# A nanobody against a bacterial transcriptional repressor

The starting design is a nanobody modelled against a transcriptional repressor from the FCB group of bacteria, possibly a single domain of that protein.

Target sequence: MNKEVVRKVLVEKGLKVTPQRLVVINTLNEIQNHPTAEKIIEYIKKNHPNIAVGTIYRTLETFVENGIIKKVKTEKDVMRYDVVTDHHHHLYCNECDYIENYFDDELDQLLMDYFKSKKLPEFNIREINLQIVGSYNPHKQKQG

Starting nanobody: EVQLVESGGGLVQAGGSLRLSCVASGINIGYSSIAWYRQPPGNERDWVATILRGLNLYADSVKGRFTVSRDNAKNTLYLQMNSLEPEDTATYYCWDMRRKIWGQGTLVTVSS

Predicted structure:
């Protein structure tokens, strides 16, 4: 995502464009491996030691509240962050706690077609997000 | 196979309007982040507009004149271009951000 688009996302959500907010969102766009707040802080502190931890945490909270990023919770009760805007699912290894984005256009169409035929009474589906639980062979490296 | 096909380009006088179409196949455009880029003659591709799942974003040079929209039933993204200027002359491309796939492009020529 280019720098101009990133700035425009903040403006469109009614957020002031500040250096600290740009650093946080650019970090999320660069990592994209479902980082914890701790990993995000570690990454930022390497090049921006002057940005307070509290500012980073508050910025993450603001981005979640405004729908810029999403929180993802694993079985280990650790909060991770997802910056990907395209609709997707997750592969989750419950042995090594690794999360991978899973994109499958055929599956999405199948799910949409299924629920059109089912016509859930008095319920409007906005989206369907699967968490597909299993394990990798071989195991993946631990995420941050 | 994912494909993006642009159409609707042509010759138009300054002040005129055109609507470009980007027809997608192999993906659901309602679930995708897709952008419009343009390449003026002899220049690099410049960002024009992006449609994200909740946002329509525009370059400063086109804001207020261009509008992105989509028709999910036709799996088609549109770029409505109003108040065209000679500087808008370019080949216009749609771009799938995640898959990094370009369409073939459609030429827009704006005469004075």
């Amino acid at each position: 995502m280019n720098k101009e688009v990133v700035r425009k996302v903040l403006v469109e959500k009614g957020l002031k464009v500040t250096p600290q907010r740009l650093v946080v969102i650019n970090t999320l766009n660069e990592i994209q491996n479902h980082p914890t707040a701790e990993k995000i802080i570690e990454y930022i502190k390497k090049n921006h030691p002057n940005i307070a931890v509290g500012t980073i945490y508050r910025t993450l909270e603001t981005f979640v509240e405004n729908g810029i990023i999403k929180k993802v919770k694993t079985e280990k009760d650790v909060m991770r962050y997802d910056v990907v805007t395209d609709h997707h699912h997750h592969l989750y290894c419950n042995e090594c706690d690794y999360i991978e984005n899973y994109f499958d256009d055929e599956l999405d169409q199948l799910l949409m077609d299924y629920f059109k035929s089912k016509k859930l009474p008095e319920f409007n589906i906005r989206e369907i997000n699967l968490q597909i639980v299993g394990s990798y062979n071989p195991h993946k490296q631990k995420q941050g | 196979e994912v494909q993006l096909v642009e159409s609707g380009g042509g010759l138009v006088q300054a002040g005129g309007s055109l609507r470009l179409s980007c027809v997608a196949s192999g993906i659901n455009i309602g679930y995708s982040s897709i952008a419009w880029y343009r390449q003026p003659p002899g220049n690099e591709r410049d960002w024009v507009a992006t449609i994200l799942r909740g946002l329509n974003l525009y370059a400063d040079s086109v804001k207020g004149r261009f509008t992105v929209s989509r028709d999910n039933a036709k799996n088609t993204l549109y770029l409505q271009m109003n108040s065209l200027e000679p500087e808008d002359t370019a080949t216009y491309y749609c771009w799938d951000m995640r898959r990094k796939i370009w369409g073939q492009g459609t030429l827009v020529t704006v005469s004075s």

Numbering runs sequentially along each chain, without an antibody scheme. Target residues are marked as such, and all others belong to the binder. Every structure and binding outcome here comes from prediction, and none has been measured.

The binder's CDR2 loop and framework Trp47 rest on the target's N-terminal helix, which carries Lys8, Val9 and Glu12. CDR1 meets the target's Thr85–Asp86–His87 loop, while CDR3 forms salt bridges with target Asp86 and Asp105. Each trial mutates the working design, the best so far, and is compared with it.

## Trial 1

The mutations p.Leu52Tyr and p.Leu57Ile lie in CDR2. Leu52 grazes target Val9 and Thr85, and Leu57 rests on target Lys8, Val9 and Glu12. The predicted effect on binding is unfavorable.

Tyr52 packs against target Met1, Val9 and Thr85, and Ile57 adds target Val5, but Met97 loses target Met1 and Tyr31 loses target Met112. The extra packing may come at the expense of fit elsewhere.

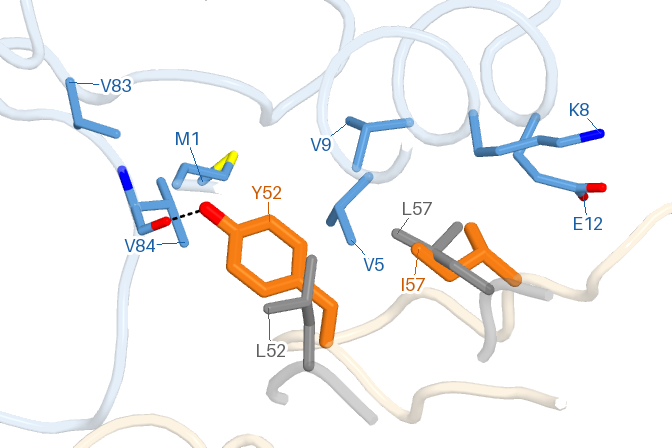
Mutations p.Leu57Ile and p.Leu52Tyr near target Met1, Val5, Val9 and Glu12, with old side chains gray, new ones orange and target residues blue. Each close-up shows one of several predicted models, with close polar atoms joined by dashes; the text goes by what most predictions agree on, which may be fewer bonds.

## Trial 2

Consider p.Ser32Asp in CDR1, where serine brushes target Asp86, together with p.Leu52Ser beside target Val9 and Thr85. The pair is expected to worsen binding greatly.

No reliable pose emerges. Plausibly, aspartate is repelled by the acidic target Asp86, while serine withdraws nonpolar surface near target Val9.

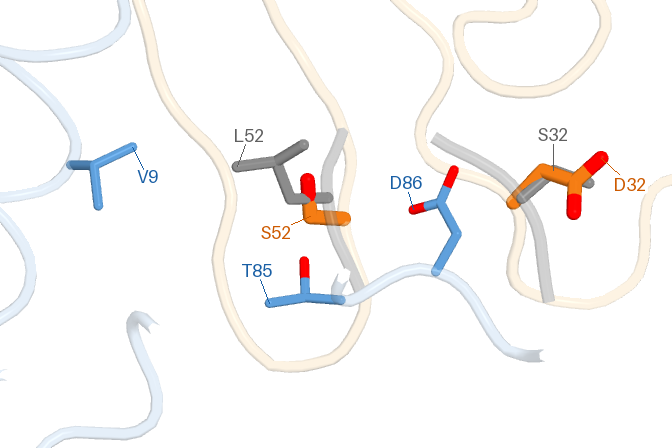
Mutations p.Leu52Ser and p.Ser32Asp with target Val9, Thr85 and Asp86.

## Trial 3

Leu55 in CDR2 lies against target Val9, Glu12 and Lys13. Arg98 in CDR3 pairs with target Asp86 and leans on target Phe103. The takeaway for p.Leu55Ile with p.Arg98Asn is that predicted binding deteriorates sharply.

The complex cannot be modelled with confidence. Short, neutral asparagine cannot replace a salt bridge, although isoleucine's different branching may also contribute.

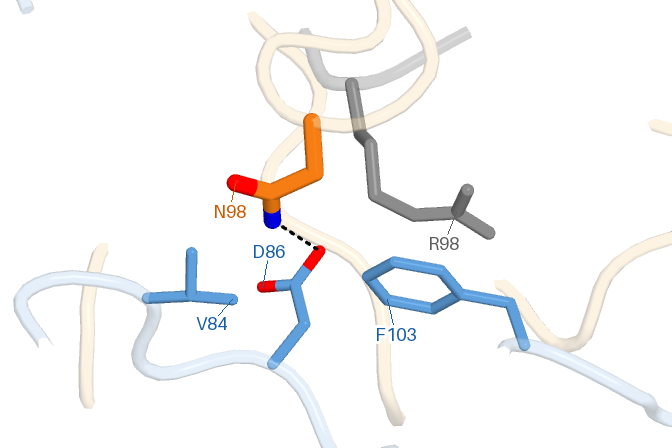
Mutation p.Arg98Asn with target Val84, Asp86 and Phe103.

## Trial 4

The binder is altered by p.Tyr31Phe in CDR1 and p.Met97Glu in CDR3. Tyr31 contacts target His87, Asp108 and Met112, and Met97 touches target Met1. The predicted grip is thereby tightened.

Phe31 keeps tyrosine's contacts, including a backbone hydrogen bond to target His87, so the hydroxyl seems dispensable. Glu97 hydrogen-bonds to the backbone of target Met1, and Asn28 gains a backbone bond to target Asp105. These bonds may outweigh Arg53's lost salt bridge with target Glu127. Both mutations enter the working design.

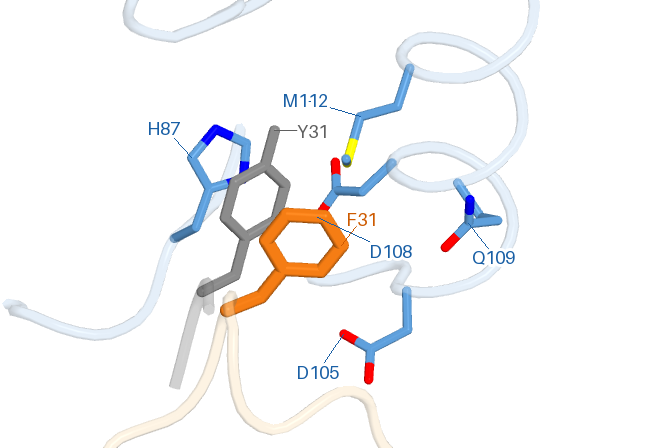
Mutation p.Tyr31Phe with target His87, Asp108 and Met112.

## Trial 5

In CDR2, p.Leu57Phe replaces a leucine now resting on target Lys8 and Glu12, and p.Tyr58Phe changes a ring that skims target Lys8. Modelling suggests that the binder loses much of its affinity.

Phe57 adds target Val9 and Phe58 forms a backbone hydrogen bond to target Lys8, but framework Lys63 loses its salt bridge with target Glu12. These changes hardly explain so large a decline.

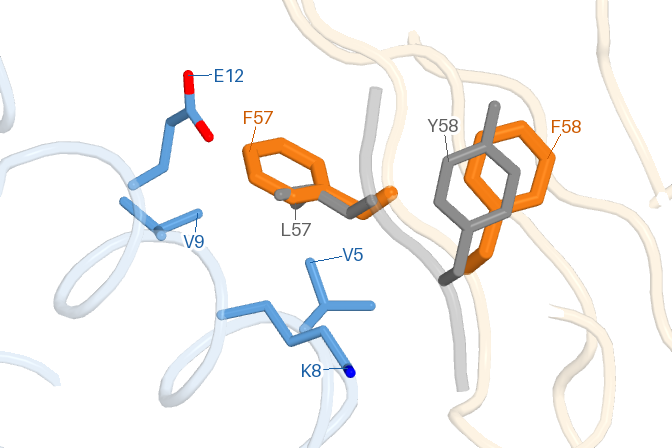
Mutations p.Leu57Phe and p.Tyr58Phe with target Lys8, Val9 and Glu12.

## Trial 6

Here p.Ser32Met, at the edge of target Asp86, accompanies p.Arg53Lys in CDR2, where arginine lies against target Thr85. The computed effect on binding is unfavorable.

Met32 gains nothing. Lys53 pairs with target Glu127 but approaches the like charge of target Lys70. The backbone hydrogen bonds from Asn28 to target Asp105 and from Phe31 to target His87 disappear, suggesting that CDR1 sits less securely.

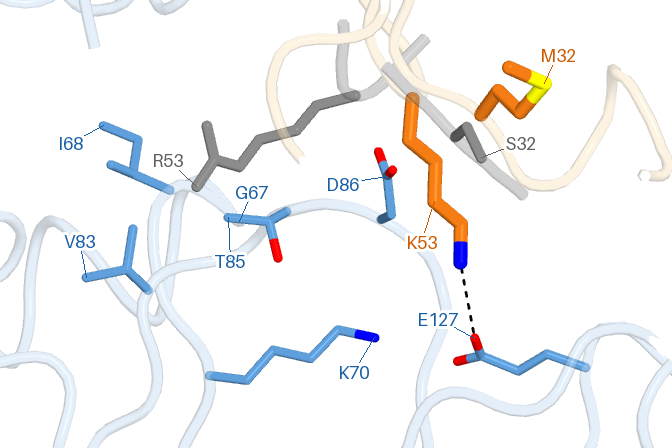
Mutations p.Arg53Lys and p.Ser32Met with target Lys70, Thr85, Asp86 and Glu127.

## Trial 7

Consider p.Ser32Gln and p.Ser33Asn in CDR1, where Ser32 only brushes target Asp86 and Ser33 hydrogen-bonds to it. Together they tend to leave predicted binding alone.

Gln32 hydrogen-bonds to target Asp105, and Asn33 to target Thr85 and Asp86. Polar groups must shed water to form such bonds, which may explain the lack of net gain. The working design is unchanged.

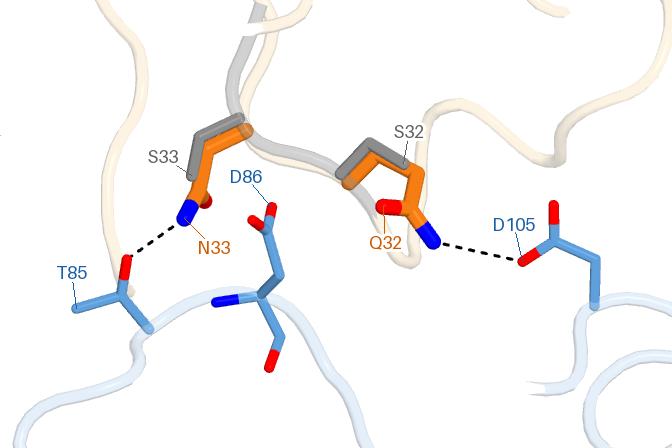
Mutations p.Ser33Asn and p.Ser32Gln with target Thr85, Asp86 and Asp105.

## Trial 8

This trial combines p.Ser33Ala, p.Tyr58Arg and, in CDR3, p.Arg99Tyr. Ser33 bonds to target Asp86, while Tyr58 grazes target Lys8 and Arg99 grazes target Asp86 and Asp105. The takeaway is that modelled binding deteriorates.

Ala33 loses the hydrogen bonds, Arg58 remains marginal and Tyr99 finds no lasting contact. Phe31 also releases target His87. The missing serine hydroxyl is a plausible cause, though it is not tested alone.

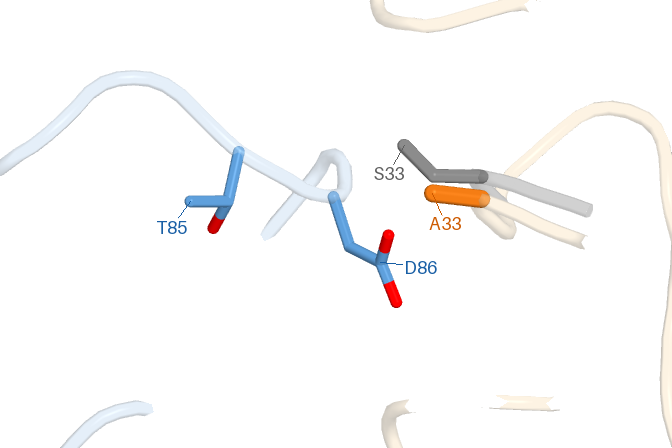
Mutation p.Ser33Ala with target Thr85 and Asp86.

## Trial 9

The binder is altered by p.Ser32Gly beside target Asp86 and by p.Leu55Thr, where leucine rests on target Glu12. Its computed grip is loosened.

Both new residues keep those contacts, but Phe31 stops packing against target His87, and Leu52 and Arg53 leave target Thr85. Glycine's flexibility or threonine's smaller nonpolar surface could unsettle the loops.

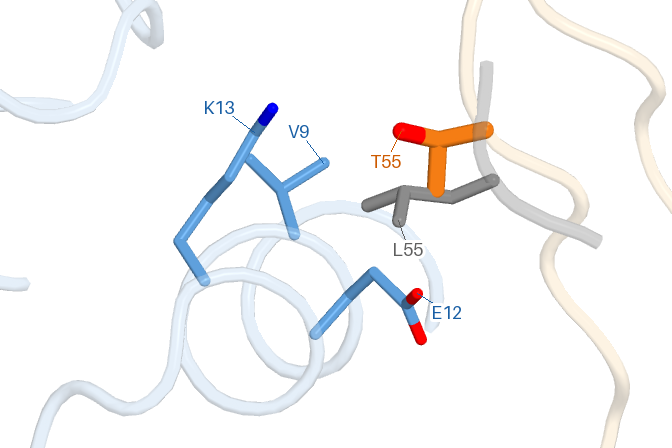
Mutation p.Leu55Thr with target Val9, Glu12 and Lys13.

## Trial 10

The CDR2 mutations p.Arg53Lys, p.Leu55Val and p.Ala59Glu replace residues that touch target Thr85, Glu12 and, faintly, Glu4, respectively. Modelling suggests a large loss of affinity.

Val55 still meets target Glu12. Lys53 again pairs with target Glu127 while nearing target Lys70, and Glu59 sits close to target Glu4. Repulsion between like charges may contribute at both sites.

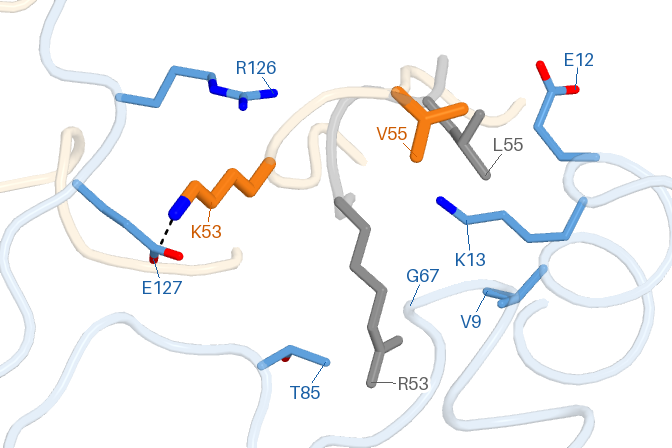
Mutations p.Arg53Lys and p.Leu55Val with target Glu12, Thr85 and Glu127.

## Trial 11

In CDR1, p.Ser32Tyr enlarges a residue that skims target Asp86, and p.Ser33Thr adds a methyl group to one that hydrogen-bonds to it. The pair has essentially no predicted effect on binding.

Tyr32 packs against target Asp86 and bonds to target Asp105, while Thr33 preserves serine's bonds. Arg53 regains target Glu127, but it and Leu52 lose target Thr85, so gains and losses may cancel. Neither mutation is retained.

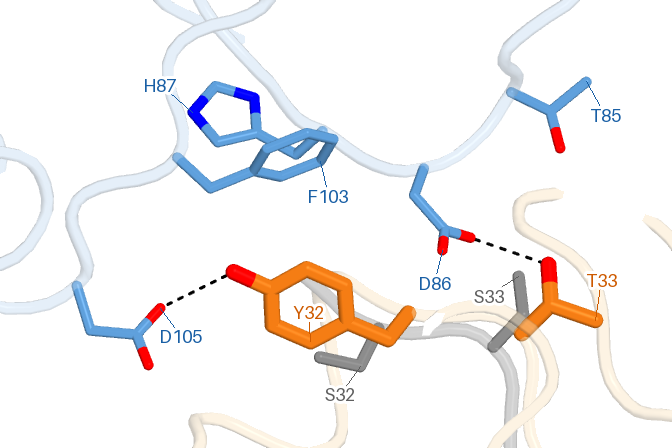
Mutations p.Ser33Thr and p.Ser32Tyr with target Thr85, Asp86 and Asp105.

## Trial 12

Consider p.Ser33Thr, at the hydrogen bonds to target Asp86, now with p.Gly54Asp at a CDR2 position lacking any stable target contact. This combination tends to improve predicted binding.

Thr33 keeps its bonds and Asp54 finds no steady partner. Neighboring Arg53, however, bonds to the backbone of target Thr85 and pairs with target Glu127. The benefit may be indirect, perhaps through the shape of CDR2. Both mutations are carried forward.

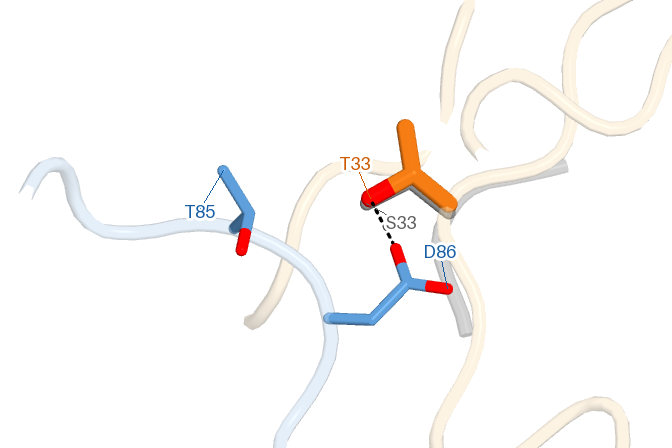
Mutation p.Ser33Thr with target Thr85 and Asp86.

## Trial 13

Leu57 covers target Lys8, Val9 and Glu12, with Tyr58 at the fringe of target Lys8. The takeaway for p.Leu57Tyr with p.Tyr58Trp is that computed binding deteriorates severely.

The larger rings touch the same residues, and Leu55 loses target Lys13. Crowding against the helix is possible, but the contacts do not account for the size of the loss.

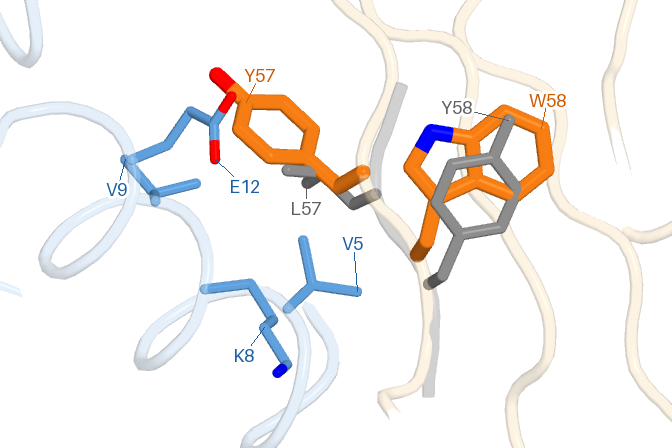
Mutations p.Leu57Tyr and p.Tyr58Trp with target Lys8, Val9 and Glu12.

## Trial 14

The binder is altered by p.Phe31Ser, p.Leu52Gln and p.Leu57Ala. Phe31 packs against target Asp105, Asp108 and Met112, Leu52 against target Thr85, and Leu57 against the N-terminal helix. The predicted grip is greatly loosened.

No dependable pose is found. Stripping nonpolar surface from CDR1 and CDR2 together probably leaves too little packing to seat the binder.

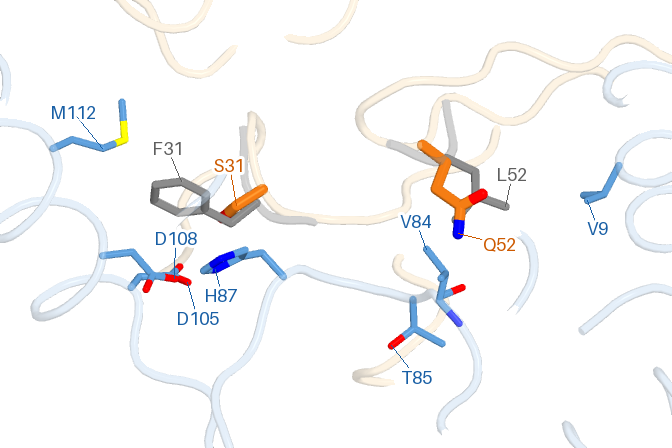
Mutations p.Phe31Ser and p.Leu52Gln, overlaid on the earlier design's pose, with target Thr85, His87, Asp108 and Met112.

## Trial 15

In CDR1, p.Asn28Gly removes a side chain lying against target Asp105, while p.Leu57Ser shortens the leucine on target Lys8, Val9 and Glu12. Modelling suggests that affinity falls steeply.

The binder's placement becomes uncertain. Serine probably cannot cover the helix as leucine does, and glycine may loosen the backbone that bonds to target Asp105.

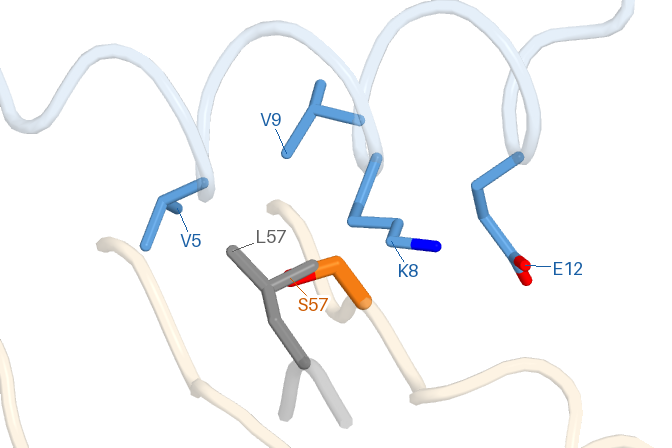
Mutation p.Leu57Ser with target Val5, Lys8, Val9 and Glu12.

## Trial 16

This trial combines p.Phe31Arg, p.Ser32Lys and p.Leu52Ile. Phe31 rests on target Asp105, Asp108 and Met112, Ser32 grazes target Asp86, and Leu52 contacts target Thr85. The predicted effect on binding is favorable.

Arg31 gives up the ring's contacts but packs against target His87 and keeps the backbone bond to it. Lys32 lies along target Asp86 and forms a salt bridge with target Asp105. Ile52 reaches target Met1, Val9 and Thr85, and Arg53 gains bonds to the backbone of target Gly67 and Ile68. Positive charge beside an acidic patch and compact nonpolar packing plausibly both help. All three mutations join the working design.

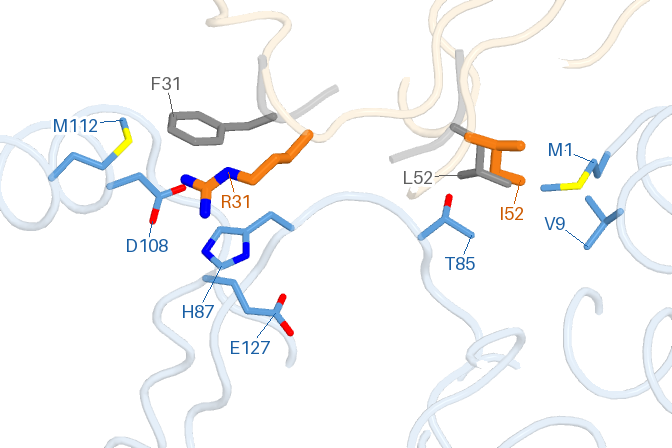
Mutations p.Phe31Arg and p.Leu52Ile with target Met1, Val9, Thr85 and His87.

## Trial 17

Consider p.Arg53Ser, p.Leu57Met and p.Arg98Trp. Arg53 bonds to the backbone of target Gly67, Ile68 and Val84, Leu57 sits on the helix, and Arg98 pairs with target Asp86. Together the mutations are expected to worsen binding greatly.

The pose shifts. Ser53 loses steady contact, Met57 loses target Glu12, and Arg31 releases target His87. Trp98 spreads over target Met1, Val83, Val84, Asp86 and Phe103 without a salt bridge. Broader packing apparently cannot offset the lost polar contacts.

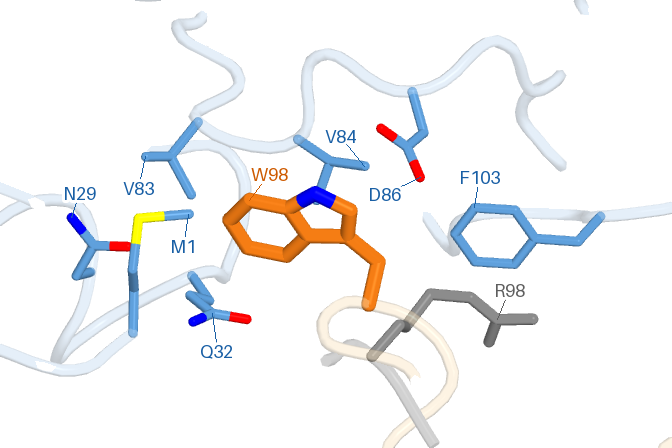
Mutation p.Arg98Trp with target Met1, Val83, Val84, Asp86 and Phe103.

## The resulting design

The best design overall comes from trial 16 and carries Arg31, Lys32, Thr33, Ile52, Asp54 and Glu97. Its interface is modelled with confidence, and its predicted binding is far better than that of the starting design.

Final nanobody: EVQLVESGGGLVQAGGSLRLSCVASGINIGRKTIAWYRQPPGNERDWVATIIRDLNLYADSVKGRFTVSRDNAKNTLYLQMNSLEPEDTATYYCWDERRKIWGQGTLVTVSS

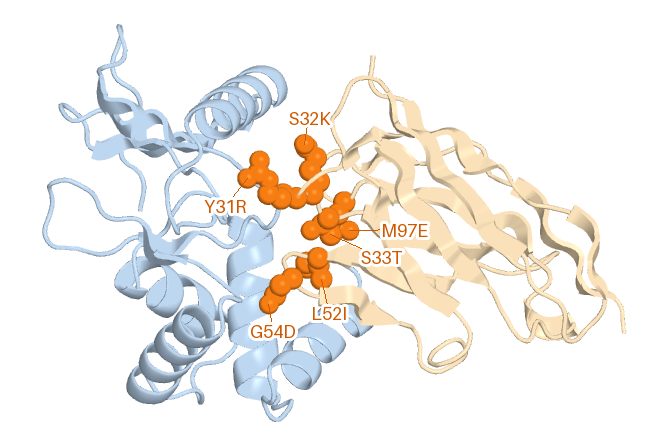
The final complex, with the target pale blue, the binder pale orange and side chains that differ from the start shown as orange spheres.

## What the predictions favor

Because mutations always come in groups, preferences at single positions remain inferences.

Around target Asp86 and Asp105, the predictions favor positive charge and hydrogen bonding: lysine at binder position 32, arginine at 98, and a small polar residue such as threonine at 33. Position 31 keeps its backbone bond to target His87 with either an aromatic residue or arginine. Arg53 supplies long-reaching hydrogen bonds to the target's loop backbone.

Along the target's N-terminal helix, they favor aliphatic side chains, with isoleucine at binder position 52 and leucines at 55 and 57, beside Trp47. In the final model, Asp54, Asp60 and Lys63 border this packing with salt bridges to target Lys13, Lys8 and Glu12, respectively.

The predictions disfavor every variant that replaces Arg53, Leu55, Leu57, Tyr58 or Arg98, even conservatively. They also argue against small or polar residues at binder position 52, alanine at 33, and added acidic groups beside target Asp86 or Glu4.